User: One target lysine touches all three binding loops of this nanobody. The target is an antibiotic biosynthesis monooxygenase from Thermincola, possibly just one domain.

Target: MIISIGRLVFKPGMEAKGLETVFENSALGAEQKGCLEATVLQNLDNPAEVLLISKWQDQVSYSNAITNLKRDPKARRLFLKVLPQLEKQPTYASYKILPT

Starting nanobody: QVQLQESGGGLVQPGGSLRLSCTASESTDLFLYMGWYRQISGKERELVARIDDVDGSTDYSDSVKGRFTITRDNTKNTVYLQMNSLKRGDTAVYYCNAIKLLGLFVADIWGQGTQVTVSS

Co-folded model of the target and the binder:
């Protein structure tokens, strides 16, 4: 299983609009085949900072979803909508869940 | 972090030509767009040319249509801006820009800029 974690920091005064946009992106991701979970977290000490966490069945389903979203006009509009709301460049990392 | 490296700026006479290059520090497989913006002194950045990384379509500002051409070399992670028939009004800092897909959102990536000066 794969976990993708994106970190976004919104401009002052754009926190509510930014969260709305991130929820729209999260919903689009959740529609993709092999997405097991998509969750938005807000930093308790800094409400302008959020994490978008998505869980994927495997690397193949994650790669296919990214390819599908890259080519989807609706997804592309939503991806571009978030950019003017950000205080700084977002970061992301992907993790493999190790068996226990 | 992805980095964009511009080159090819310089001083040129009116009517002359320059070719700008912008190379990404990694594969462009996750890029949605690459393009060029410019900042004329005292003004905000404005779009010059953009290429869609998925279908190869291009978009130009009206002020450069017919004079500038954006092209991409996928094997070199590089976009080019061929600037012909340069005018004094084209004097600006030219910035490479890329929009990269990061999971369910995008990053807006900028180069450091390269100066183009059109002067006698």
């Amino acid at each position: 299983m794969i976990i993708s974690i994106g970190r976004l920091v919104f401009k002052p005064g754009m926190e509510a609009k930014g969260l709305e946009t991130v929820f729209e992106n999260s919903a689009l991701g959740a529609e993709q085949k092999g997405c097991l979970e998509a969750t938005v977290l807000q930093n308790l000490d800094n409400p302008a900072e959020v994490l978008l966490i998505s869980k994927w069945q495997d690397q193949v389903s994650y790669s296919n979803a990214i390819t599908n979203l890259k080519r989807d006009p609706k997804a592309r509009r939503l991806f571009l909508k978030v950019l003017p709301q950000l205080e700084k460049q977002p970061t992301y990392a992907s993790y493999k869940i190790l068996p226990t | 972090q992805v980095q964009l490296q511009e080159s090819g700026g310089g001083l040129v006479q009116p009517g002359g030509s320059l070719r700008l290059s912008c190379t990404a520090s990694e594969s462009t497989d996750l890029f949605l767009y690459m393009g060029w913006y410019r900042q004329i002194s005292g003004k905000e950045r404005e779009l010059v040319a953009r290429i869609d990384d998925v279908d190869g379509s291009t978009d130009y500002s009206d002020s450069v249509k017919g004079r500038f051409t954006i092209t991409r070399d996928n094997t070199k992670n590089t976009v080019y801006l061929q600037m012909n028939s340069l005018k004094r009004g084209d004097t600006a800092v030219y910035y490479c820009n890329a929009i990269k897909l990061l999971g369910l959102f995008v990053a807006d990536i900028w180069g450091q800029g390269t100066q183009v000066t059109v002067s006698s």

Expert: That lysine is K70, numbering each chain sequentially rather than by an antibody scheme. Every structure and outcome here is computed, not measured. Each variant is compared with the reference, the best design so far.

User: Nanobody V54, in CDR2, rests against target K70 and R71. Say whether V54D raises binding.

Expert: It doesn't; predicted binding is flat, so the reference stays. The aspartate only grazes target R71 and R76, forming no salt bridge.

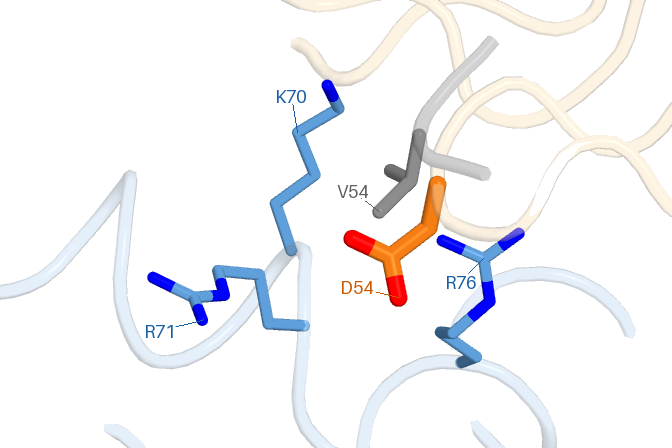
V54D beside target K70, R71 and R76, with the old side chain gray, the new one orange and target residues blue. Throughout, dashed lines are the polar contacts of just the one model drawn; the text counts only contacts that most of the models share.

User: Neighboring D53 forms a salt bridge with target K70. What would you expect D53T to do to binding?

Expert: Probably nothing, and the edit is dropped. Threonine hardly reaches K70, suggesting that this bridge contributes little.

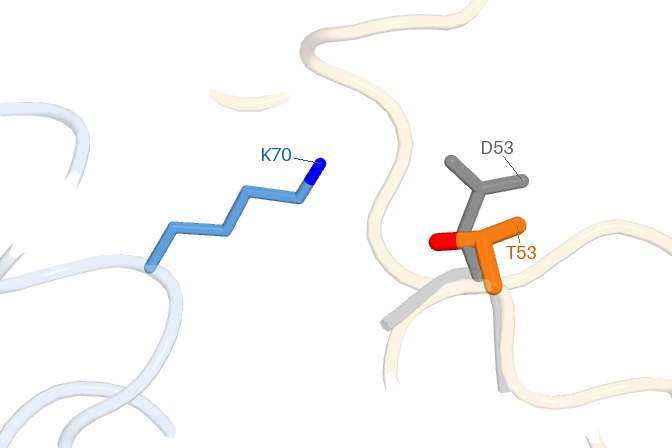
D53T beside target K70.

User: L32, in CDR1, lies against target K70 and F79. Should I expect L32Y to boost binding?

Expert: Yes, a boost is predicted, and this becomes the reference. Tyrosine keeps both contacts and adds target R76. Its broad ring plausibly suits the long stems of lysine and arginine.

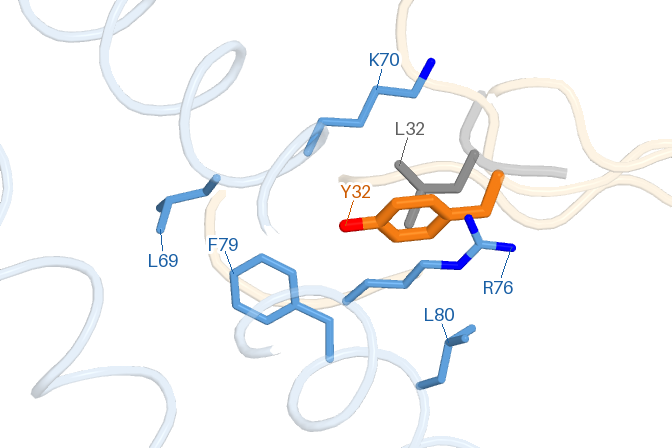
L32Y among target L69, K70, R76, F79 and L80.

User: F31's backbone hydrogen-bonds to target K70. In CDR3, L101 contacts target I66, K70 and F79, while G103 skims Y62, I66 and Y92. How do F31E, L101W and G103L together change affinity?

Expert: They probably lower it sharply, and all are discarded. No reliable pose emerges, so contacts cannot identify the cause.

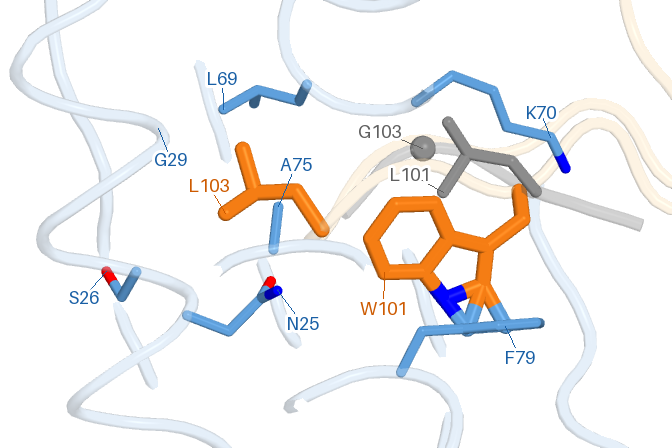
L101W and G103L near target N25, G29, L69, K70 and F79.

User: Take G103 again, plus V106, which touches target F79, L80 and L83. Say whether G103Y with V106A raises binding.

Expert: It does in the prediction, and both edits carry forward. Y103 nestles against target L52, Y62 and Y92, hydrogen-bonding to S54 and the backbones of L52 and S54. A106 gains a backbone hydrogen bond with target F79. Filling empty space likely helps, though neither edit is isolated.

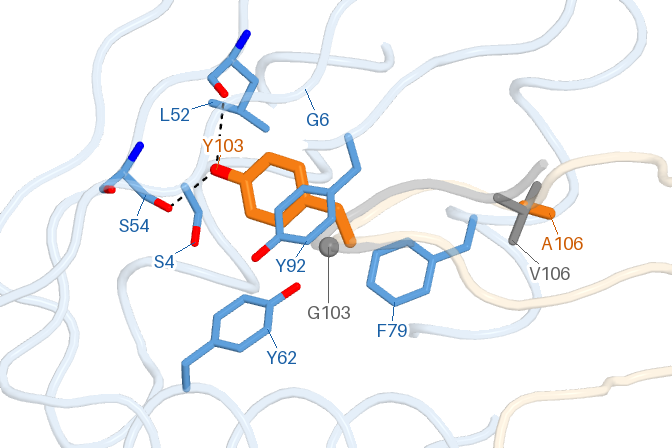
G103Y and V106A with target L52, S54, Y62, F79 and Y92.

User: L102 sits on target P90, T91 and Y92. What should L102Y do to binding strength?

Expert: Probably nothing; the reference holds. Tyrosine gains a hydrogen bond to target Q89, but nanobody Y103 loses target S4 and I5, so the changes may cancel.

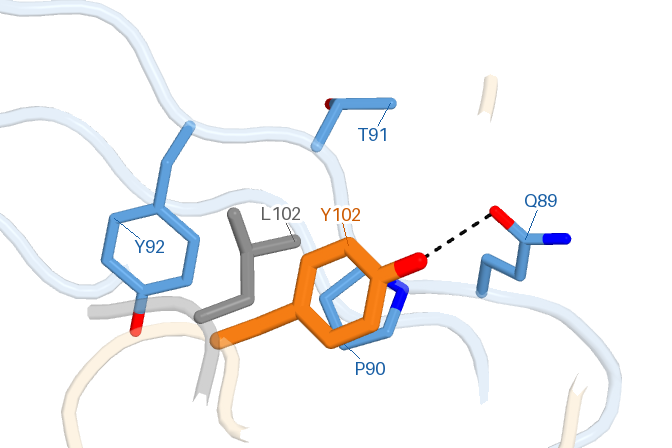
L102Y beside target Q89, P90, T91 and Y92.

User: Y33, in CDR1, hydrogen-bonds to target R76, and F105, in CDR3, touches target L8, L52 and P90. Should I expect Y33K with F105V to boost binding?

Expert: No, expect no change; neither is kept. K33 puts a positive charge near R76, while V105 contacts target L8, V82, P90 and Y92. Repulsion could mask a packing gain, or both edits could be neutral.

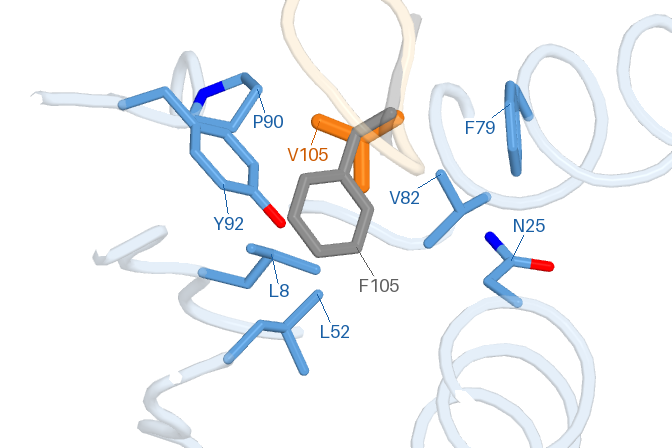
F105V among target L8, L52, V82, P90 and Y92.

User: L101 still touches target I66, K70 and F79, L102 the P90 to Y92 stretch, and F105 L8, L52 and P90. How does combining L101M, L102Y and F105V change affinity?

Expert: It probably raises it, giving a new reference. M101 adds target L69, Y102 lies on P90 and Y92, and V105 meets L8 and V82. Flexible methionine may fit the helix better than branched leucine, but this variant cannot apportion credit.

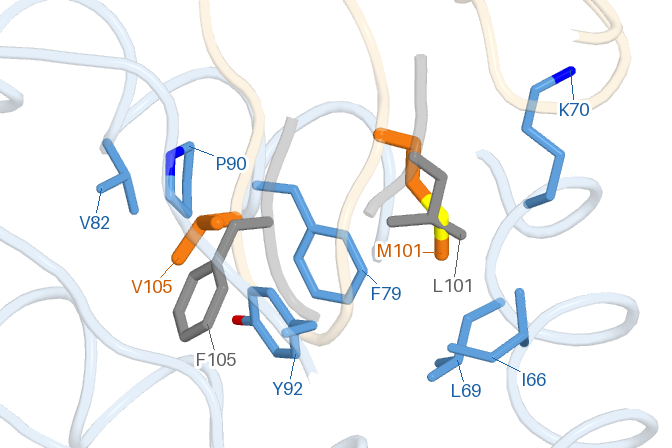
L101M and F105V with target I66, L69, K70, F79, V82 and P90.

User: D52, in CDR2, forms a salt bridge with target R76. Y103 now contacts target G29, W56, Y62, I66, L69 and Y92, and I109 touches Q89. Say whether D52Y, Y103L and I109Y together raise binding.

Expert: They don't; predicted binding falls steeply, so the reference stands. Y52 finds no stable contact, L103 loses packing against G29, L69 and Y92, and Y109 still touches Q89. The broken bridge and the emptier pocket are both plausible causes.

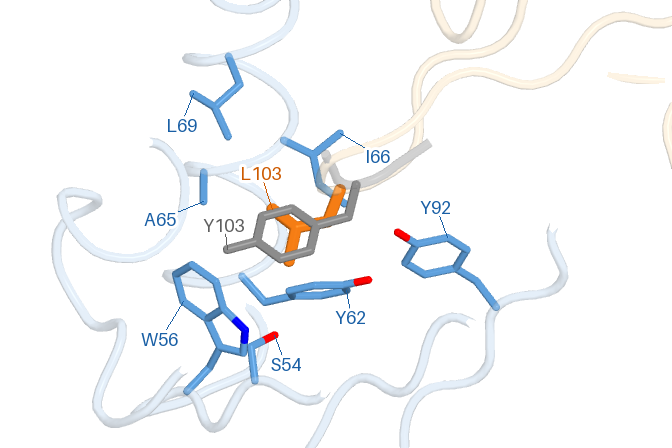
Y103L among target W56, Y62, I66, L69 and Y92.

User: M101 touches target I66, L69, K70 and F79; V105 touches L8 and V82; A106 touches L80 and bonds to F79's backbone. What would you expect from reverting them with M101L, V105F and A106V?

Expert: Probably much weaker binding, so the reversions are rejected. L101 loses I66 and L69, and V106 lacks the backbone bond, although F105 touches more target residues. The bulkier pair at 105 and 106 may seat the loop less well.

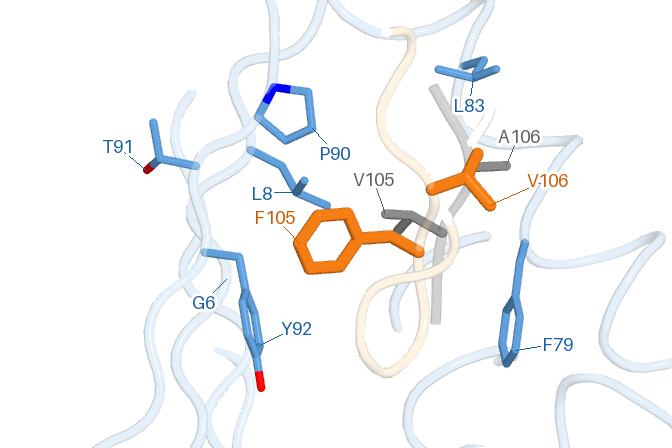
V105F and A106V with target G6, L8, F79, L83, P90 and Y92.

User: Y33 bonds to and leans on target R76, Y102 covers P90 and Y92, and A107 touches P90. Should I expect Y33K, Y102H and A107V to boost binding?

Expert: No, expect a large decline, leaving the reference unchanged. The model cannot place this variant confidently, so the cause is unclear. Y33K appeared earlier without a net loss, which cautions against blaming it alone.

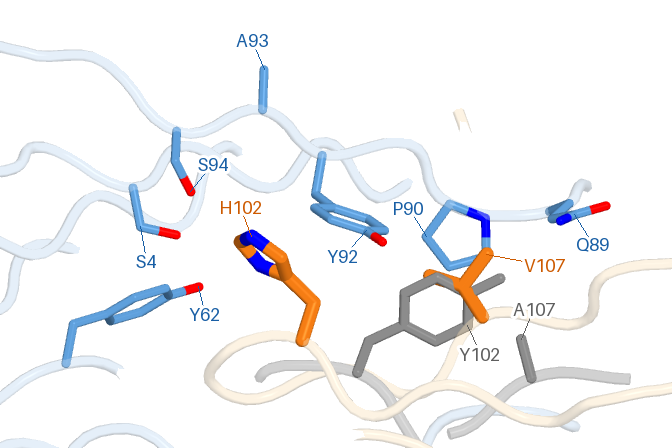
Y102H and A107V near target Y62, Q89, P90 and Y92.

User: In CDR1, L30 touches target I66 and Y32 touches K70, R76 and L80. Y103 occupies the pocket by target W56 and Y62. How do L30H, Y32K and Y103R change affinity?

Expert: They probably lower it greatly, and none is kept. There is no trustworthy pose, though chemistry suggests that lysine would suit basic neighbors poorly, as would arginine a largely hydrophobic pocket.

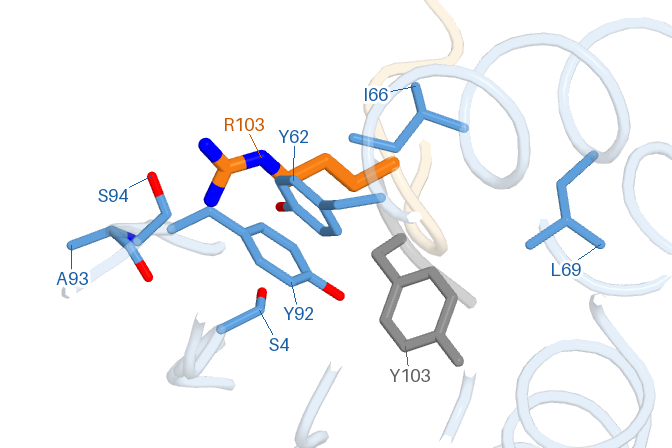
Y103R near target Y62, I66, L69 and Y92.

User: Besides filling that pocket, Y103 makes a backbone hydrogen bond to target Y92. Say whether Y103W raises binding.

Expert: It doesn't; modelled binding is level, and tyrosine stays. Tryptophan retains the contacts and adds target A65. The pocket seems to accept either large ring, without needing the hydroxyl.

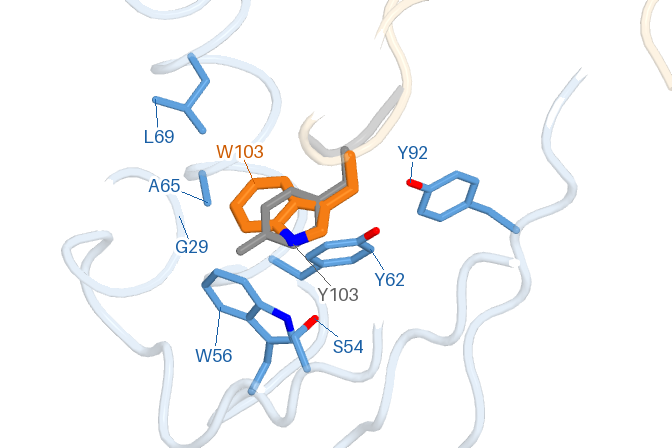
Y103W among target G29, W56, Y62, A65, L69 and Y92.

User: With Y32 against target K70, R76 and L80, and Y103 in its pocket, what should Y32L plus Y103G do to binding?

Expert: Probably weaken it severely; the reference keeps both tyrosines. L32 holds only K70, and G103 merely brushes target Y62, I66 and Y92, presumably leaving a cavity.

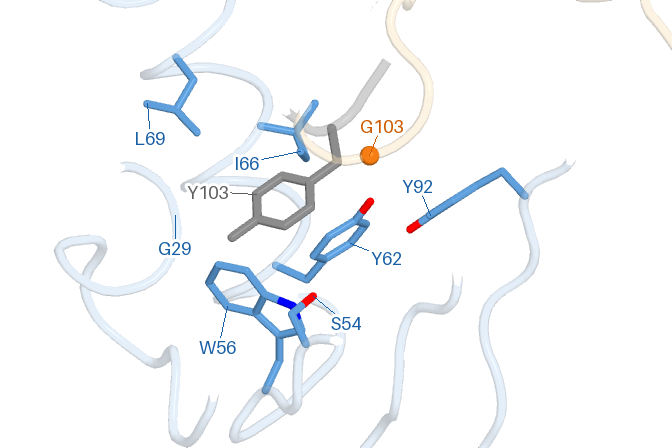
Y103G among target G29, W56, Y62, I66, L69 and Y92.

User: Starting from those same Y32 contacts, should I expect Y32L alone to boost binding?

Expert: No, expect a decline, so Y32 remains. Leucine touches target R76 and L80 but loses K70, apparently unable to span all three. The milder drop suggests that Y103G added to the previous loss.

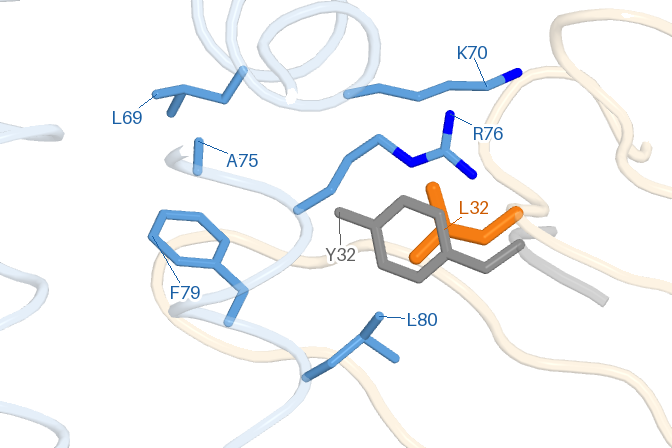
Y32L among target K70, R76, F79 and L80.

User: M101 lies along target I66, L69, K70 and F79. How does M101L alone change affinity?

Expert: It probably lowers it, and methionine is retained. Leucine keeps only K70 and F79, while nanobody Y103 loses target G29 and I66. Methionine's reach may both cover the helix and help seat its neighbor.

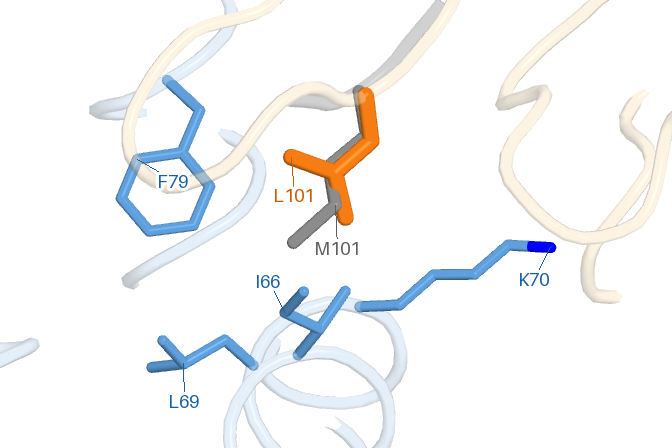
M101L beside target I66, L69, K70 and F79.

User: Which design is best overall, and what does this target want?

Expert: The best carries L32Y, L101M, L102Y, G103Y, F105V and V106A. It has a confidently modelled interface and is predicted to bind far better than the start.

Final nanobody: QVQLQESGGGLVQPGGSLRLSCTASESTDLFYYMGWYRQISGKERELVARIDDVDGSTDYSDSVKGRFTITRDNTKNTVYLQMNSLKRGDTAVYYCNAIKMYYLVAADIWGQGTQVTVSS

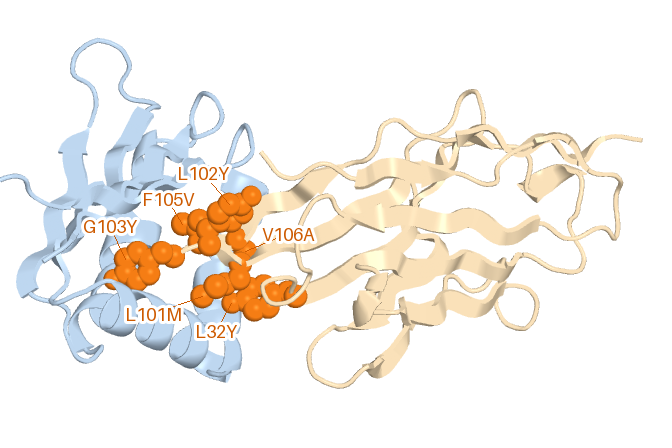
The whole final complex, with the target pale blue, the nanobody pale orange and side chains that differ from the start as orange spheres.

The predictions favor shape-matched packing at three nanobody positions: tyrosine at 32 across target K70 and R76, methionine at 101 along I66 and L69, and tyrosine or tryptophan at 103 in the pocket by W56, Y62 and Y92. With less certainty, they favor small hydrophobic residues at 105 and 106, by target L8 and F79, and keeping D52 paired with R76. Single edits at 53, 54 and 102 make little difference.

They argue against leucine at 32 or 101. On evidence from combined edits only, they also disfavor shrinking 103 or putting positive charge at 32 or 103.